User: Which surface of this DUF5615 domain-containing protein does the nanobody cover?

Target: MNFLVDENLSPRVAELLTKAGHDAVHVRDLQATRAPDTTIMELAVADSRTIISADTDFGALLAHARATEPSVILVRELMELRPPDLVNVILANLEVLEQHLQTGAIAAFTTGGIRVRALPLR

Starting nanobody: QVQLVQSGGGLVQAGGSLRLSCAASVRISGFSSVGWYRQAPGKQRELVADIILNVLIFYADSGKGRFTISRDNAKNTVYLQMNRLKPEDTAVYYCHAQRLIDGDEGAWGQGTQVTVSS

Predicted complex (target, then binder):
Amino acid sequence: MNFLVDENLSPRVAELLTKAGHDAVHVRDLQATRAPDTTIMELAVADSRTIISADTDFGALLAHARATEPSVILVRELMELRPPDLVNVILANLEVLEQHLQTGAIAAFTTGGIRVRALPLR
Amino acid sequence: QVQLVQSGGGLVQAGGSLRLSCAASVRISGFSSVGWYRQAPGKQRELVADIILNVLIFYADSGKGRFTISRDNAKNTVYLQMNRLKPEDTAVYYCHAQRLIDGDEGAWGQGTQVTVSS
């Protein structure tokens, strides 16, 4: 899958996803650190990437725009995990999520599961 | 609906071992958590071990170092290997599973008695 890792996560997350056979970049690699969330969304759409971020404000932005993309993986509740453990959690659950993310969704990881909302949001 | 069928309990001498099994009616990779609880007479049910988000493993202090949780995806089965059992491990053991995506309160197995004699 294609990923864009937001600046609130370590660049190591993108490196580890790449080692696992995915196409992942960090916003730092796109010279987009400190960019507003709307710019991050535009970059993700341009390259057909799913955003991985701890910033829960993406939901409000997607709802306001009634957007069908980009898909977003939210990991704020998992921020205590070191990058290898965070990536393992993501990879271990991609098979269940892949169809949702390909058709447009927000997937929010919690300590008790994954909440999935199809895009566009109401 | 998810059904969990347990096996493997029984009576064992202190210092012995048991392996508990919990077979699910659906794929276990579809659970956000699948694990083991126990309840001794007169006590509240307590977590023993849990597999969270298909990869994170938690052990309660009471069994840490003695108990090992594992799973076999091909058999849709979760195991609890309990070693160096003590009389205080005597309880009814329950497996529990909660769905990964938009999960509810989850499902419980029927329970299996583990009795550790000294």

Expert: It covers a largely hydrophobic patch where the target's helical residues V89, N93 and V96 lie beside a hairpin spanning F109 to V116. Numbering is sequential along each chain, not by an antibody scheme. All structures and binding effects here are computed estimates, untested by experiment.

User: What happens with the binder changes S29V and I52S?

Expert: S29 in CDR1 grazes target V96, and I52 in CDR2 grazes target T111. The variant is predicted to bind more tightly and becomes the incumbent. V29 brushes target E95 and V96, while S52 has no stable partner. These contacts neither explain the gain nor single out either change.

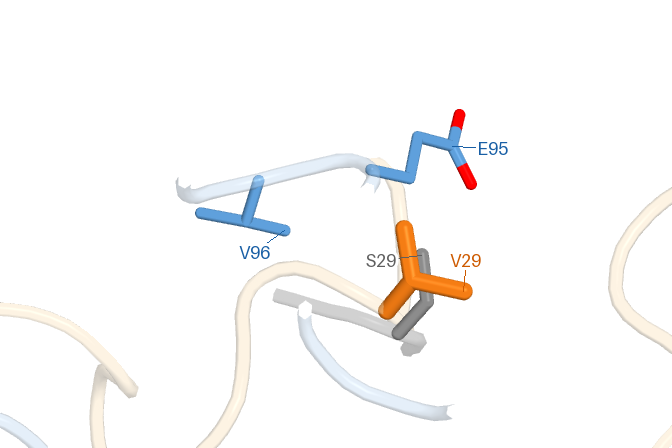
S29V is shown by target E95 and V96, with the old side chain gray, the new one orange and target residues blue. The close-ups each come from a single predicted structure, whose polar contacts are dashed; only those that persist from model to model count as bonds in the text.

User: How about V29S, S33A and L53F?

Expert: V29 skims target E95 and V96, and S33 makes no lasting contact. L53, in CDR2, rests on target V89 and G113, its backbone hydrogen-bonding to N93. Predicted binding is far weaker, with no reliable placement, so the incumbent stays. Phenylalanine may fit poorly, but this round cannot isolate it.

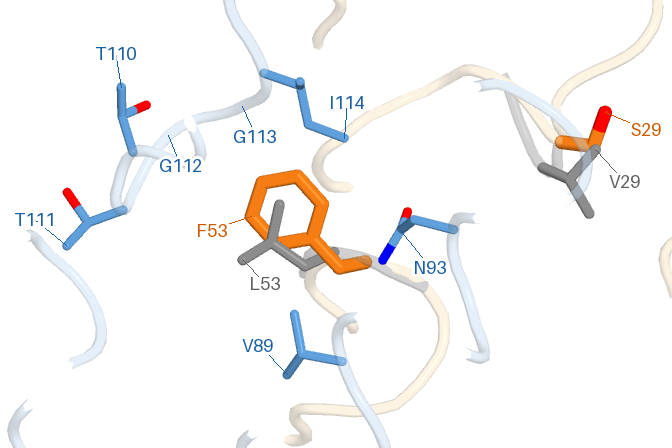
L53F and V29S are overlaid on the earlier pose near target V89, N93 and G113.

User: And V29I, N54G and I101H?

Expert: Besides V29's light contacts, N54 in CDR2 hydrogen-bonds to target N93, and I101 in CDR3 lies against target V96 and V116. This design is predicted to bind much more weakly, and its position is uncertain. Losing either the amide or the aliphatic packing could be responsible.

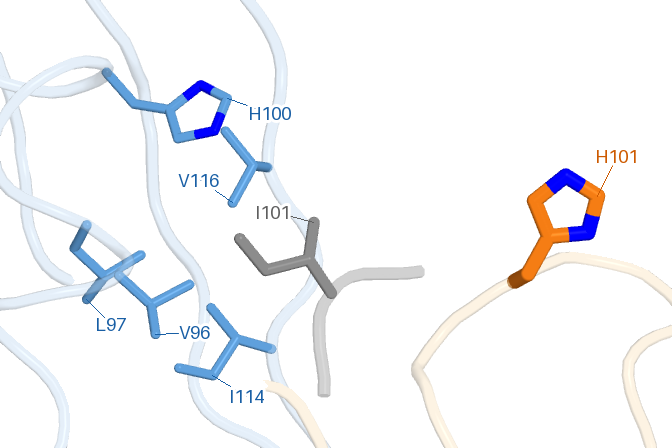
I101H is superimposed on the earlier pose beside target V96, I114 and V116.

User: What do S32Q and L56V do?

Expert: S32 in CDR1 hydrogen-bonds to the target's G112 backbone, and L56 in CDR2 leans on target V89. Modelled binding weakens sharply, leaving no trustworthy arrangement. Glutamine might crowd the hairpin turn, or valine might fall short of V89.

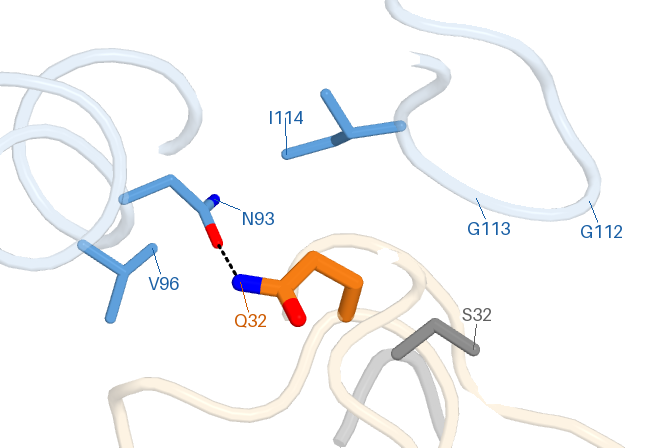
S32Q appears with target N93, G112 and G113.

User: What about F31L with L56P?

Expert: F31 in CDR1 has no consistent target contact, while L56 meets target V89. The pair is predicted to bind far more weakly and cannot be placed with confidence. Proline could distort CDR2, or F31 could be supporting its own loop.

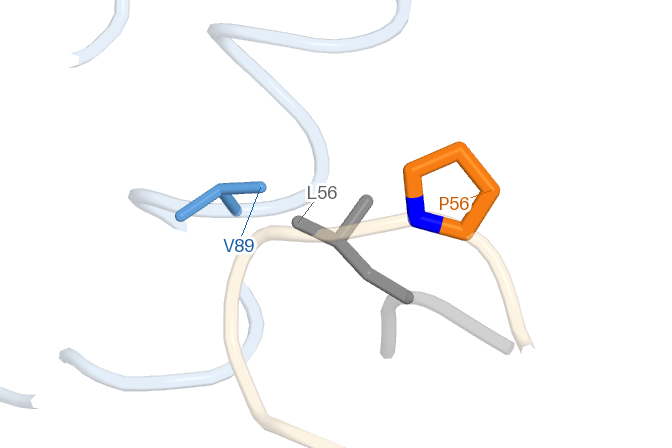
L56P is laid over the earlier pose next to target V89.

User: And N54L, I101W and D102V together?

Expert: N54 bonds to target N93, I101 covers target V96 and V116, and D102 in CDR3 hydrogen-bonds to the target backbone at I114 and V116. Expected binding is much weaker, without a dependable pose. Lost polar groups or tryptophan's bulk are plausible causes.

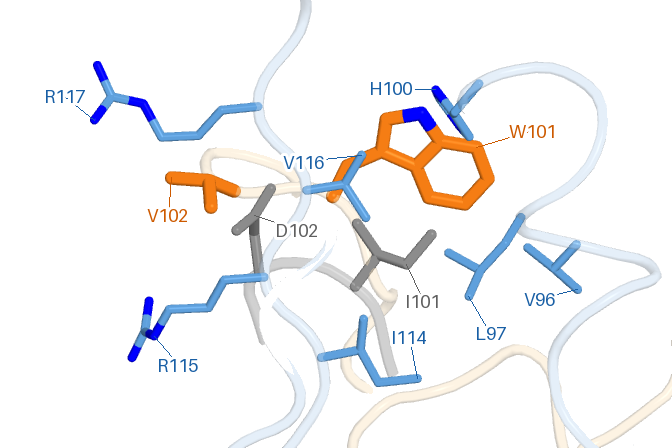
I101W and D102V are drawn with target V96, I114, R115 and V116.

User: How do L53I and L100F fare?

Expert: L53 contacts target V89, G113 and N93. L100 in CDR3 nestles against target V96 and I114, pairing backbones with the latter. The variant is predicted to bind far more weakly, and no convincing complex emerges. Either site may need leucine's shape as well as its hydrophobicity.

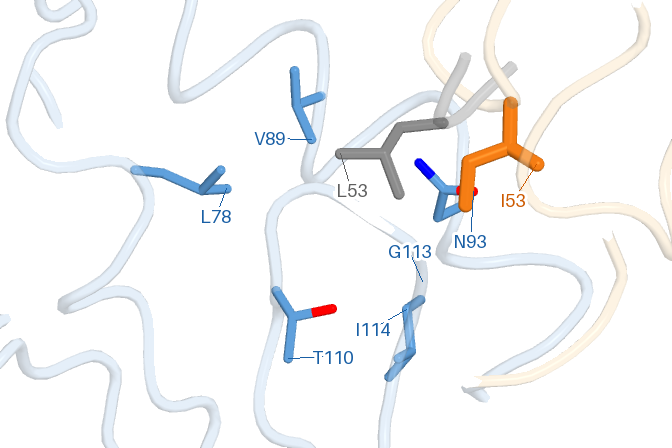
L53I is set on the earlier pose among target L78, V89 and G113.

User: What about S33A alone?

Expert: S33, in CDR1, has no regular partner on the target. Predicted binding tightens, making this the incumbent. Alanine has no partner either, so the benefit may come through loop conformation. The earlier loss with V29S, S33A and L53F probably stems from the other changes.

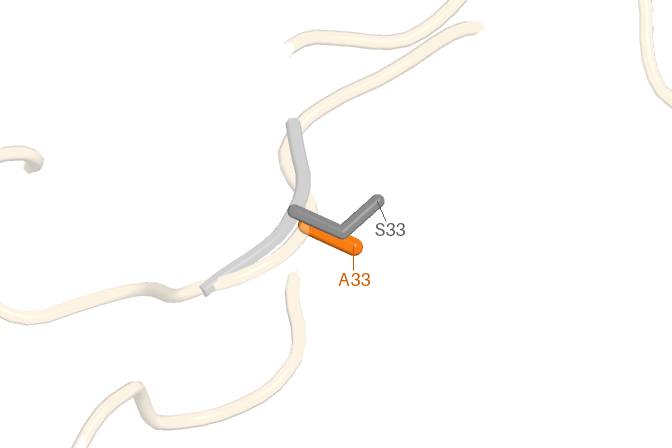
S33A is shown with no target residue near enough to draw.

User: What follows from G30L, S32G and R99D?

Expert: G30 in CDR1 grazes target V96, S32 bonds to the target backbone at G112 and G113, and R99 in CDR3 lacks a stable contact. The design is predicted to bind more tightly, and all three changes carry forward. L30 and G32 only brush those same neighbours, D99 stays unengaged, and binder L53 gains packing against target T111. Glycine may let the hairpin settle closer, though no change can be credited individually.

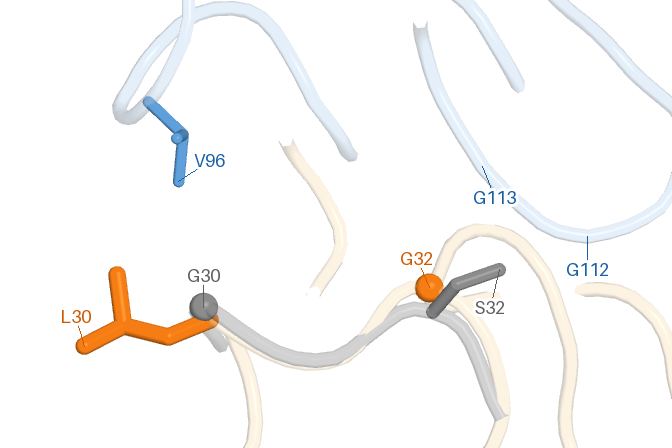
S32G and G30L appear beside target V96, G112 and G113.

User: What does N54T do?

Expert: N54 still hydrogen-bonds to target N93. With threonine, the nanobody is predicted to bind much more weakly and has no reliable pose. The shorter, branched side chain probably cannot reproduce that bond.

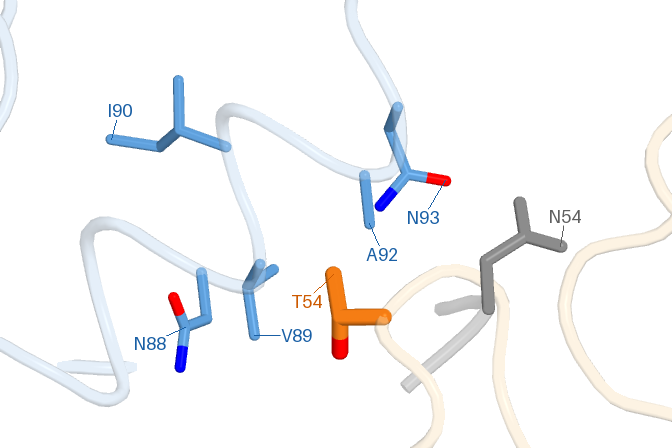
N54T is overlaid on the earlier pose near target V89, A92 and N93.

User: And S52I with L53F?

Expert: S52 now skims target T111 and G112, while L53 sits among target L78, V89, F109, T111 and G113. Computed binding is far weaker. F53 keeps most of these neighbours and the backbone bond to target N93, trading T111 for I114. I52 has no firm contact, and binder V55 gains target N88 and A92. The contacts do not clearly explain the loss, though both F53 variants faring badly suggests the ring fits poorly.

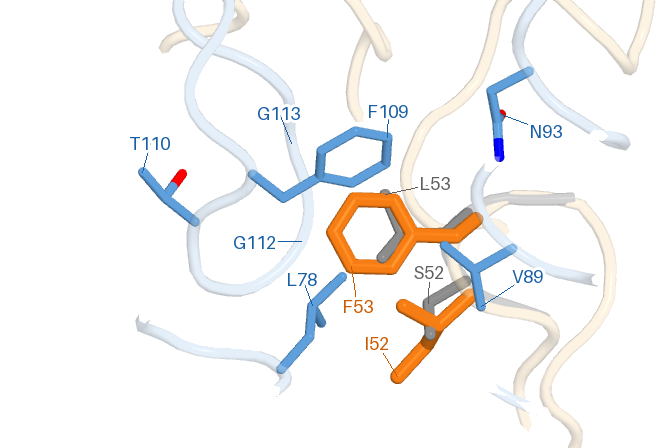
L53F and S52I are shown among target L78, V89, F109 and G113.

User: How does V29D compare?

Expert: V29 lightly touches target E95 and V96. Predicted binding is about the same, so the incumbent stays. D29 puts a negative charge near target E95, and binder L53 loses target T111. This peripheral site may be exposed enough for water to soften the repulsion.

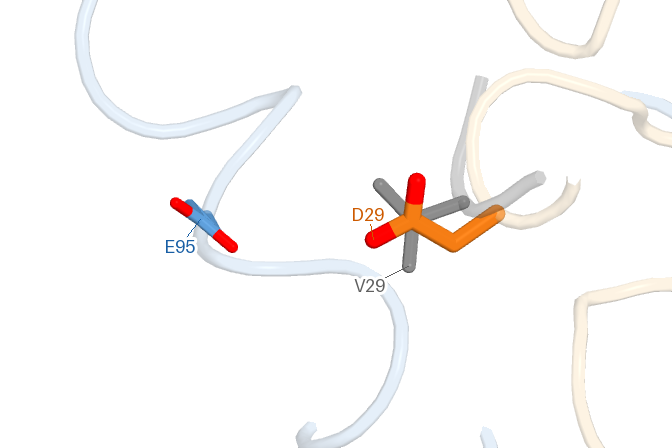
V29D is drawn next to target E95.

User: What about N54Q?

Expert: N54's partner is target N93. Modelled binding is essentially unchanged, and the incumbent keeps asparagine. Q54 preserves the hydrogen bond and rests on target A92, while binder S52 bonds to the target's T111 backbone. Set against threonine, this suggests the amide matters more than its exact reach.

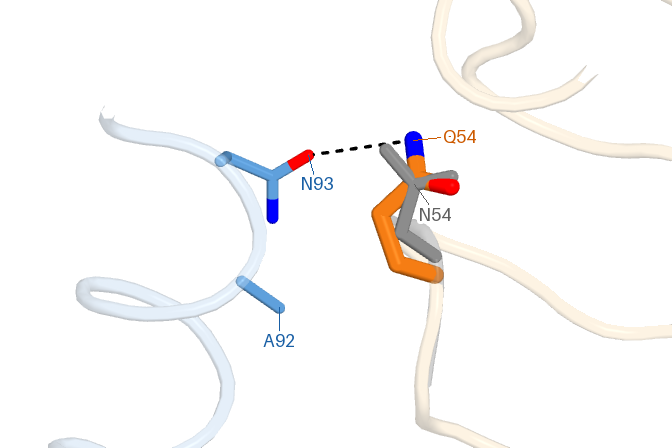
N54Q appears with target A92 and N93.

User: And L100V?

Expert: L100 presses against target N93, V96 and I114, with a backbone bond to I114. The variant is predicted to bind far more weakly. V100 trades target N93 for V116, and its backbone bond moves there too. Binder L30, S52 and L53 gain contacts, but L53, L56 and I101 lose target T111, V89 and V96 respectively. The shorter side chain seems to shift the whole interface.

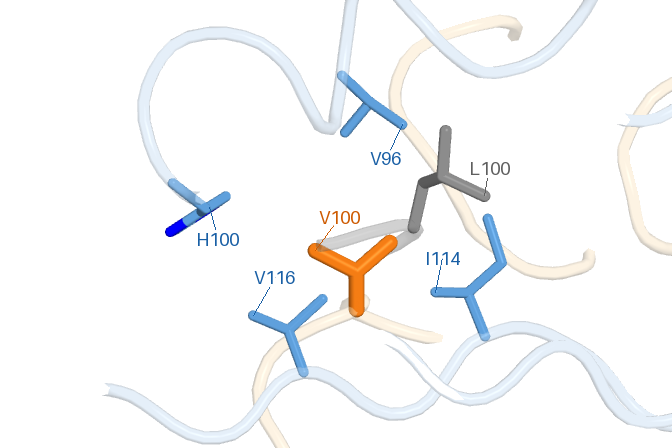
L100V is shown by target V96, I114 and V116, with the old binder laid onto the new pose.

User: What if N54G accompanies L100V?

Expert: N54 bonds to target N93, which L100 touches along with V96 and I114. Predicted binding is again much weaker than the incumbent's. Both positions lose N93, although V100 retains the other contacts and the I114 backbone bond. Backbone pairing alone appears insufficient.

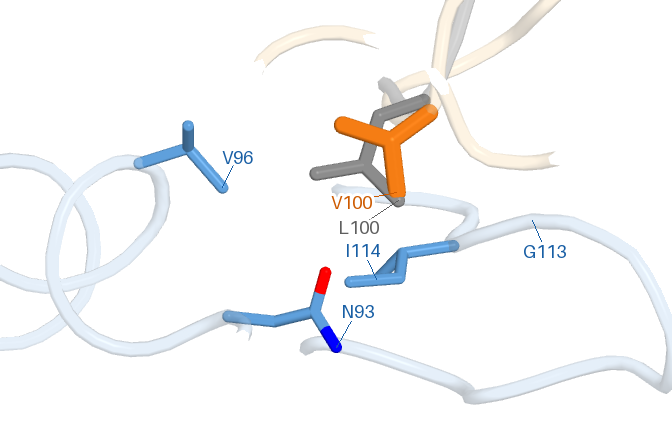
L100V is drawn among target N93, V96, G113 and I114.

User: How about L30I, D102F and D104Q?

Expert: L30 brushes target V96, D102 bonds to the target backbone at I114 and V116, and D104 in CDR3 forms a salt bridge with target R115. This design is predicted to bind far more weakly. I30 keeps its light touch, but F102 and Q104 disengage, and binder L53 loses target T111. The lost polar links are the likely cause, though their shares cannot be separated.

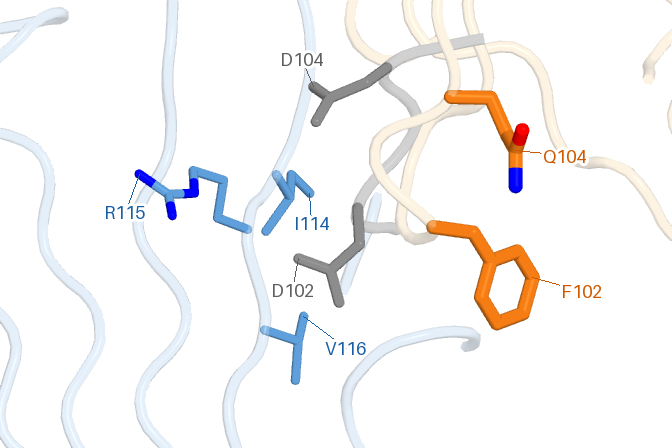
D102F and D104Q appear alongside target I114, R115 and V116.

User: Which design is best overall?

Expert: The incumbent carrying S29V, G30L, S32G, S33A, I52S and R99D, which is predicted to bind far more tightly than the starting nanobody.

Its sequence: QVQLVQSGGGLVQAGGSLRLSCAASVRIVLFGAVGWYRQAPGKQRELVADISLNVLIFYADSGKGRFTISRDNAKNTVYLQMNRLKPEDTAVYYCHAQDLIDGDEGAWGQGTQVTVSS

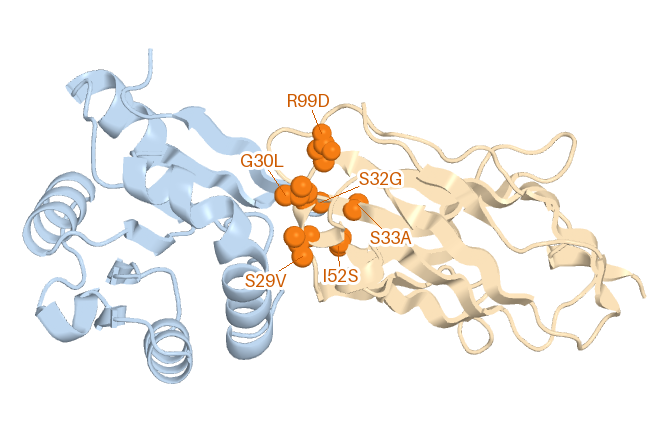
The whole complex shows the target in pale blue and the binder in pale orange, with side chains that differ from the start as orange spheres.

User: What does this target want from a binder?

Expert: The predictions favor aliphatic side chains on the patch between helix and hairpin, secured by polar links. In CDR2, that means leucine at 53 against target L78, V89 and F109, with V55 and L56 also on V89, and an amide at 54 for target N93. In CDR3, it means L100 and I101 over target V96, I114 and V116, D102 bonding to the strand's backbone, and acidic D104 facing target R115. Binder R27 adds a salt bridge to target E95, though no round tests it.

The predicted gains come from changes around this core, with alanine at 33 the only one isolated. The predictions argue against threonine at binder position 54 and valine at 100. Less certainly, because these come only in combinations, they also disfavor aromatic rings at 53 or 100 to 102, glycine at 54, valine or proline at 56, and removing the charge at 104.